# Swaps in a nanobody against a Streptomyces extradiol dioxygenase

The target is an extradiol dioxygenase from Streptomyces: MLVLDCAEPEPVAEFYAKLIGAELPDQRGMELIEITGRHGTRMAFRRDHGAAPPAWPRPDDSQQAHLHLVVPKDRMDDVERQVIDYGGRPMESQRSESGEQLRLFSDPAGHPFALRSV

Starting nanobody, numbered sequentially along the chain: DVQLVESGGGLVNPGGSLRLSCAASGRTISDYITGWFRQAPGKEREFVVAIVGIIELLDAVSLEGRFTISRDNAKNTVYLQINSLRPEDTAVYYCASVGPELHVYRVSDDYFDYWGQGTLVTVSS

Predicted starting complex, target first:
């Protein structure tokens, strides 16, 4: 299961639950919030008072992982609108020119992620 | 016991493509998070990508959409498609898996429990 470490996991869990079609269980105040998307994708949000979203991109040469949500090509515009409606923000400096198959965002807590078309 | 066996490495020209395979045995790949690391000559092993259902976890700075992970549950196999190969992609590519959890913003080889032996990709000049 994919885990995001968050100072405030509740709003982050709500954002991703809406995006992947998961029900958000009543786990407020818990150390771990788990969601399962309609297609079986599992995510968890662990409370970590010291966690902060990473700067993106990092100014040094260190490696930095981020999420790619895989989206059908004909759904990219609709899913981008959903991302924005749910409180995500586009990251202008990261736009791909190679066919617009990768679109970068931050979630409401500032975590970088992308929509990738297939 | 879990075994991961990589294949598909080789010598390729710049701009070419390769598809790496990671065949798993001893368990079902859908029960674990499987991904790829690579180690270039003289460098530390670095994370490339992992697959978690319809979600991928990638290091975007080095990848820029050239790397695609997929899986075939019927064959118990994970694939890495590498397109537009560059000389800096020359490395040993390792398949690795972890369960039950992978932390998105703290990915390192220390968190992966199972490793293949690696497959060499060489991009010629």
């Amino acid at each position: 299961m994919l885990v995001l470490d968050c100072a405030e996991p509740e709003p982050v869990a709500e954002f991703y639950a809406k995006l992947i079609g998961a029900e958000l269980p009543d786990q407020r105040g818990m150390e771990l919030i788990e969601i399962t998307g309609r297609h079986g994708t599992r995510m968890a949000f662990r409370r970590d008072h010291g966690a902060a979203p990473p700067a993106w991109p990092r100014p040094d040469d260190s490696q930095q992982a981020h999420l790619h949500l895989v989206v059908p090509k004909d759904r990219m515009d609709d899913v981008e609108r959903q991302v924005i409606d749910y409180g995500g923000r586009p990251m202008e400096s990261q736009r791909s020119e190679s066919g617009e198959q990768l679109r970068l965002f931050s979630d409401p807590a500032g975590h970088p992620f992308a929509l990738r078309s297939v | 016991d879990v075994q991961l066996v990589e294949s598909g490495g080789g010598l390729v020209n710049p701009g070419g493509s390769l598809r790496l395979s990671c065949a798993a045995s001893g368990r079902t790949i859908s029960d674990y998070i499987t991904g790829w690391f690579r180690q270039a000559p003289g460098k530390e092993r670095e994370f490339v990508v992992a697959i978690v259902g319809i979600i991928e976890l990638l290091d975007a700075v080095s990848l820029e959409g050239r790397f695609t992970i997929s899986r075939d549950n019927a064959k118990n196999t994970v694939y890495l498609q590498i397109n537009s190969l560059r000389p800096e992609d020359t490395a040993v590519y390792y398949c690795a898996s972890v369960g039950p959890e992978l932390h998105v913003y703290r990915v390192s080889d220390d968190y992966f429990d199972y490793w293949g032996q690696g497959t060499l990709v060489t991009v010629s000049s």

All structures and binding effects here are predictions from computer-built interfaces, not measurements.

## Trial 1: I33V+V52A+Y105F+V107P

Binder I33, V52 and V107 rest on target M1, L2 and A65, respectively. Binder Y105 contacts target L4, P54, H66, H111 and P112, and hydrogen-bonds to the P112 backbone. The short version for these swaps: likely much worse binding.

The variant cannot be placed reliably on the target, so contacts cannot explain the drop. The starting design remains the parent, the base for the next trial.

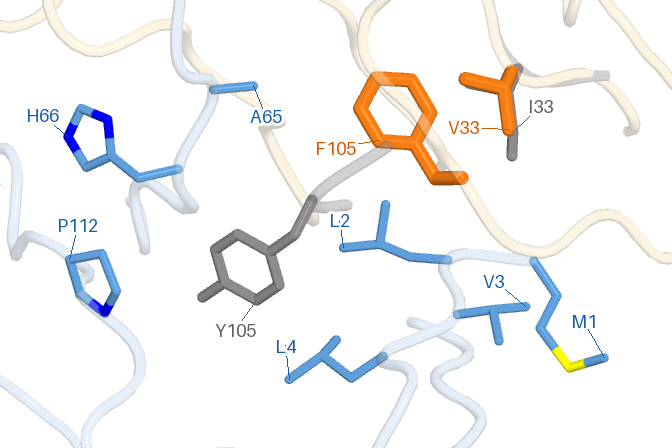
Y105F and I33V laid onto the parent's pose near target M1, L2, H66 and P112, with old side chains gray, new ones orange and target residues blue. Here and below, any dashes link polar atoms that lie close in one sampled model; the text counts only contacts that most of the models share.

## Trial 2: L102V

In CDR3, binder L102 touches target L2 and forms backbone hydrogen bonds with M1 and V3. The L102V variant is predicted to engage the target more strongly than the parent does, and replaces it.

Valine keeps the same contacts. Its branched side chain favors an extended backbone, which may suit pairing with this target strand.

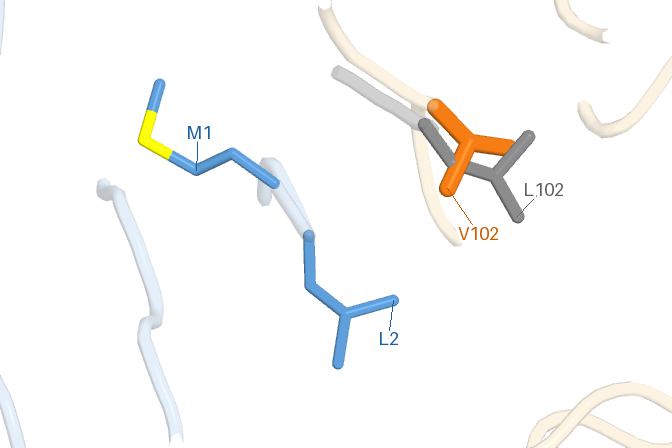
L102V beside target M1 and L2.

## Trial 3: I54Y+L58S

In CDR2, binder I54 pairs with the backbone of target V70, while binder L58 pairs with target H66 and leans on H68. There is reason to expect that these swaps make binding neither stronger nor weaker, so the parent stays.

Y54 trades the V70 bond for one to target T41 and contact with H39. S58 retains the backbone pairing and H68 contact. Gains and losses may cancel.

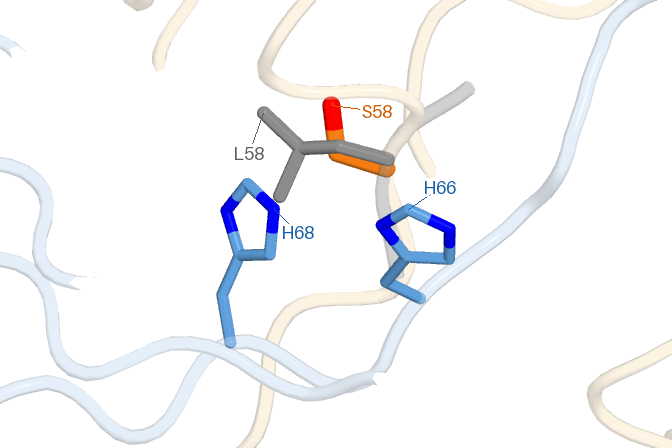
L58S beside target H66 and H68.

## Trial 4: I33N+I54V+I55L+Y105S

Binder I33 touches target L2, binder I54 pairs with target V70, and binder I55 sits among target L2, T41, M43 and L69. Binder Y105 meets target P54, H111 and P112. The short version: likely much worse binding, and the parent stays.

No dependable pose emerges. Small polar residues at 33 and 105 may give up nonpolar packing, but no single swap can be blamed.

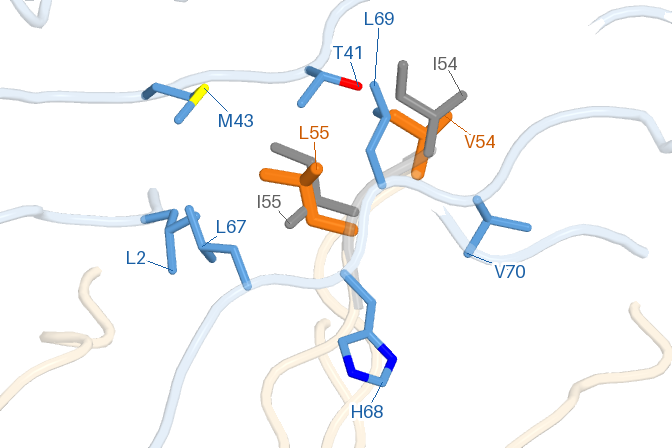
I55L and I54V near target L2, T41, M43, L69 and V70.

## Trial 5: L58V+Y105F

Binder L58 lies along target H66 and H68. Binder Y105 touches target P54, H111 and P112, hydrogen-bonding to the P112 backbone. In the model, this variant engages the target more strongly than the parent does, and both swaps carry forward.

V58 preserves the backbone pairing and H68 contact. F105 loses the P112 hydrogen bond but keeps the packing and adds target L4. A plain ring may suit this largely nonpolar patch, and valine may suit the strand pairing, though their effects are not separated.

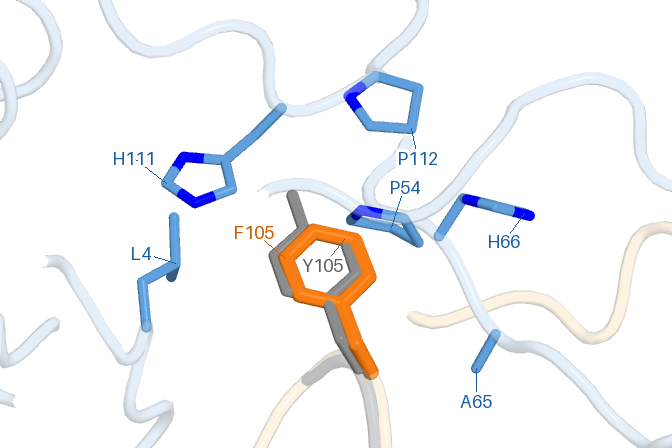
Y105F among target L4, P54, H111 and P112.

## Trial 6: T34I

Binder T34, in CDR1, makes no lasting contact with the target. There is reason to expect that T34I leaves binding about the same.

Isoleucine finds no steady partner either, which probably explains the result. The parent keeps threonine.

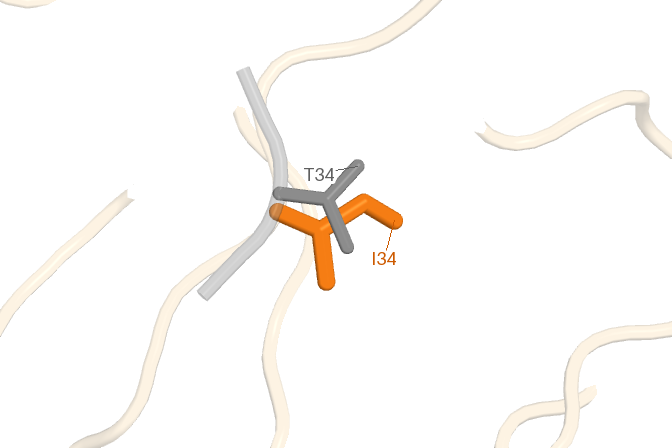
T34I, with no target residue close enough to draw.

## Trial 7: S30H+V104A

Binder S30, in CDR1, has no consistent target partner. Binder V104 nestles against target L2, L4 and L67 and pairs with the V3 backbone. The short version for this pair: likely no change, so neither is kept.

H30 only grazes target H39. A104 loses L2 and L67 but holds L4 and the backbone pairing, which may matter more here than side-chain bulk.

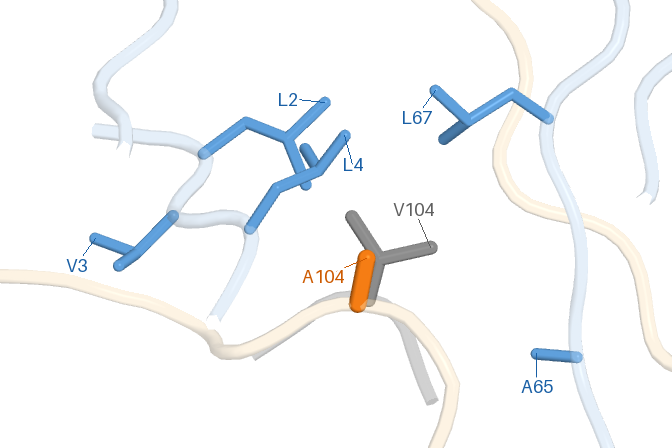
V104A near target L2, V3, L4 and L67.

## Trial 8: D59G+H103N+D110S+Y111D

Binder D59, in CDR2, hydrogen-bonds to target Q63. In CDR3, H103 touches target V3 and hydrogen-bonds to D5, while binder D110 and Y111 have no regular contacts. This variant is predicted to engage the target more strongly than the parent does, and becomes the new parent.

N103 keeps the D5 bond, G59 skims target Q64 and A65, and binder S110 and D111 remain unengaged. Binder F105 gains a backbone bond with target A65, and framework L63 reaches target P57. Glycine may let the binder settle closer, but the credit belongs to the set.

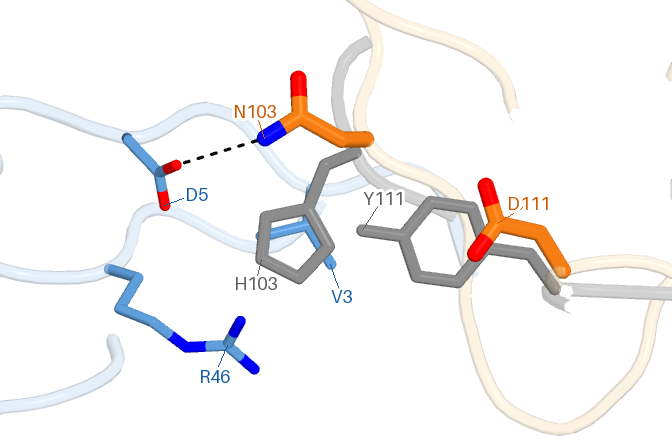
H103N and Y111D, with target V3, D5 and R46.

## Trial 9: V58Y+G59S+F105L+R106I

Binder V58 contacts target H66 and H68, and binder G59 skims target Q64 and A65. Binder F105 covers target L4, P54, H111 and P112, while binder R106 touches target Q63 and forms a salt bridge with D61. There is reason to expect that these swaps make binding much weaker, and they are dropped.

Backbone pairing survives at 58 and 105, and S59 makes only faint contact. However, L105 loses L4 and P112, Y58 loses packing against H66, and I106 cannot form the salt bridge. Poorer side-chain fit is a plausible cause.

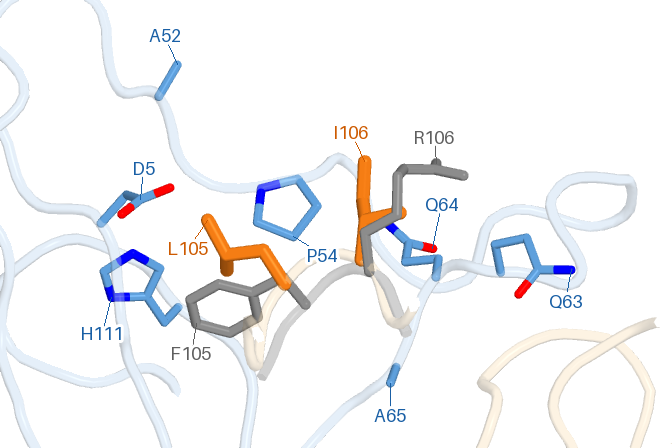
F105L and R106I near target P54, Q63, A65 and H111.

## Trial 10: N103I

Binder N103 hydrogen-bonds to target D5. The N103I variant is predicted to engage the target far less strongly than the parent does, so asparagine stays.

Isoleucine merely brushes target V3, D5 and R46. Both histidine and asparagine bond to D5, so the likely cost is leaving that charged group without its polar partner.

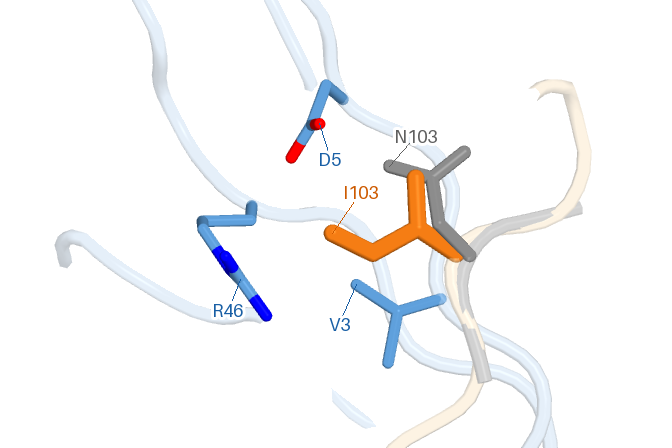
N103I beside target V3, D5 and R46.

## Trial 11: G59R

Binder G59 lightly touches target Q64 and A65. The short version for G59R: likely no change, and the parent stays.

Arginine rests on target S62, while binder L63 loses target P57 and binder F105 loses its bond to target A65. The new contact may offset these losses, or they may matter little.

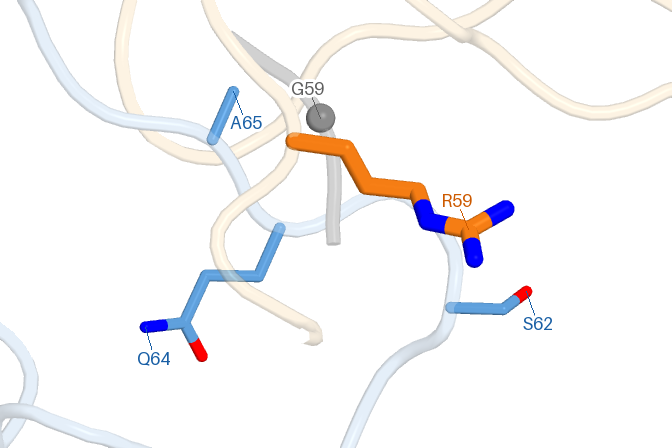
G59R near target S62, Q64 and A65.

## Trial 12: G53P

Binder G53, in CDR2, just reaches target T41. There is reason to expect that G53P makes binding weaker, so glycine stays.

Proline adds contact with target H39 and a backbone bond to T41, but binder I55 loses target M43. A larger, stiffer residue may shift the loop and disturb that nonpolar packing.

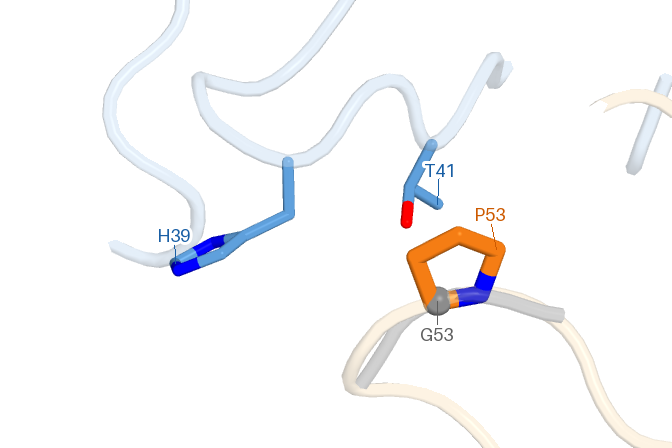
G53P beside target H39 and T41.

## Trial 13: G59R+R106K

Binder G59 skims target Q64 and A65, and binder R106 meets target Q63 and salt-bridges to D61. In the model, this variant engages the target about as strongly as the parent does, and is not kept.

R59 hydrogen-bonds to the backbone of target S62, while K106 has no steady partner. Since G59R alone also changes little, the D61 salt bridge appears dispensable, at least alongside R59.

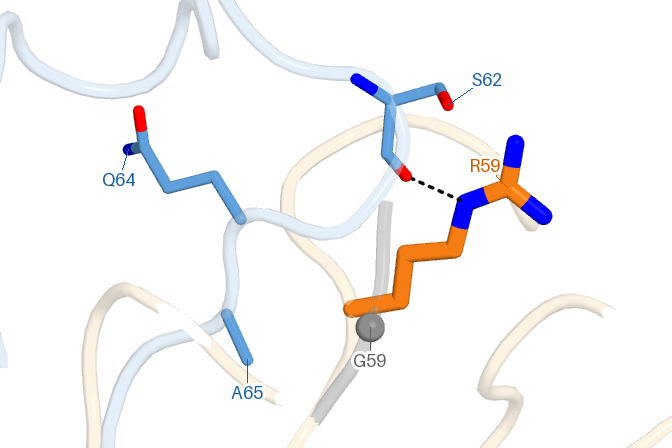
G59R with target S62, Q64 and A65.

## Trial 14: I33W+F105V

Binder I33 rests on target M1 and L2, and binder F105 on target L4, P54, H111 and P112. The short version for this pair: likely much worse binding. The parent stays.

W33 holds only L2. V105 keeps its backbone bond to target A65 but packs only against P54. As in trial 9, removing the ring probably underfills this patch, though the bulky tryptophan may contribute.

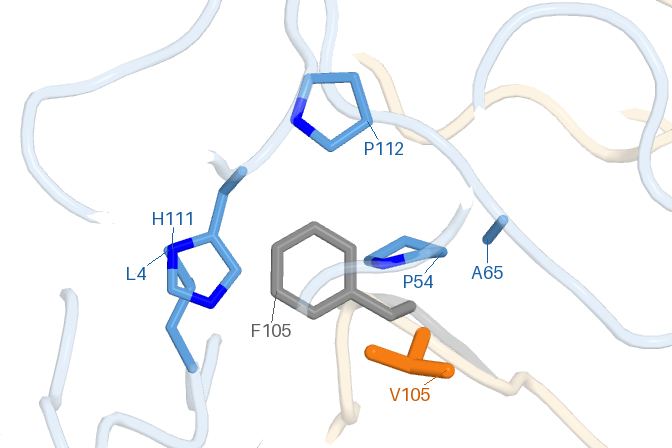
F105V near target L4, P54, A65, H111 and P112.

## Trial 15: G53H+V58Q+G59M+E101Y

Binder G53 and G59 make only light contacts, and binder V58 lies against target H66 and H68. In CDR3, E101 touches target V3 and salt-bridges to R46. This variant is predicted to engage the target far less strongly than the parent does, and is dropped.

H53 reaches target H39, G40 and T41, and M59 meets target Q63 and Q64. Y101 gives up the salt bridge, Q58 loses packing against H66, and binder I55 loses target M43, as it does with G53P. Any of these losses could outweigh the added contacts.

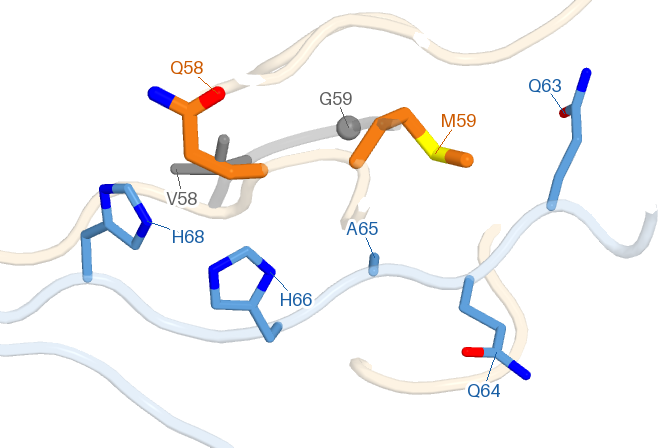
V58Q and G59M near target Q63, Q64, H66 and H68.

## The final design and what this target wants

The best design comes from trial 8 and is predicted to bind far better than the start. It carries L58V+D59G+L102V+H103N+Y105F+D110S+Y111D.

Final sequence: DVQLVESGGGLVNPGGSLRLSCAASGRTISDYITGWFRQAPGKEREFVVAIVGIIELVGAVSLEGRFTISRDNAKNTVYLQINSLRPEDTAVYYCASVGPEVNVFRVSDSDFDYWGQGTLVTVSS

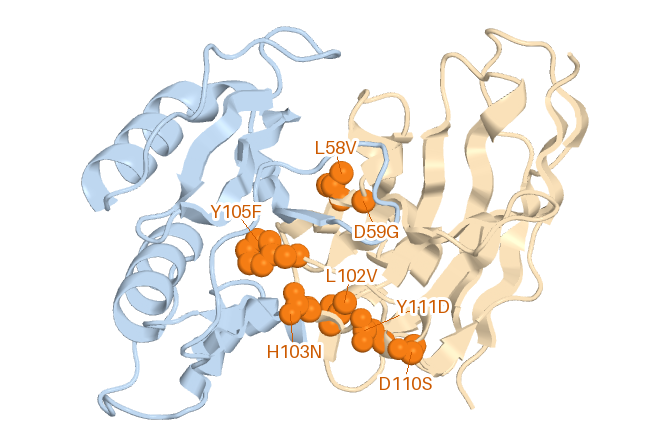
The final complex, with the target pale blue, the binder pale orange and side chains that differ from the start as orange spheres.

The predictions favor a binder that pairs its backbone with the target's strands. CDR2 positions 54, 56 and 58 run along target V70, H68 and H66, while CDR3 positions 100, 102 and 104 follow target M1 and V3. Valine is favored over leucine at 102 and also fits at 58 and 104.

Around that pairing, they favor an aromatic ring at binder 105 and a hydrogen-bonding side chain at 103, facing target D5. The best design also keeps nonpolar I33 and I55 against target L2, and acidic E56 and E101 opposite target R116 and R46, although no trial isolates these. Binder position 34 tolerates isoleucine, and 59 tolerates arginine.

The predictions argue against a nonpolar residue at 103 and proline at 53. On the weaker evidence of combined swaps, they also disfavor losing the ring at 105 or adding bulk at 53.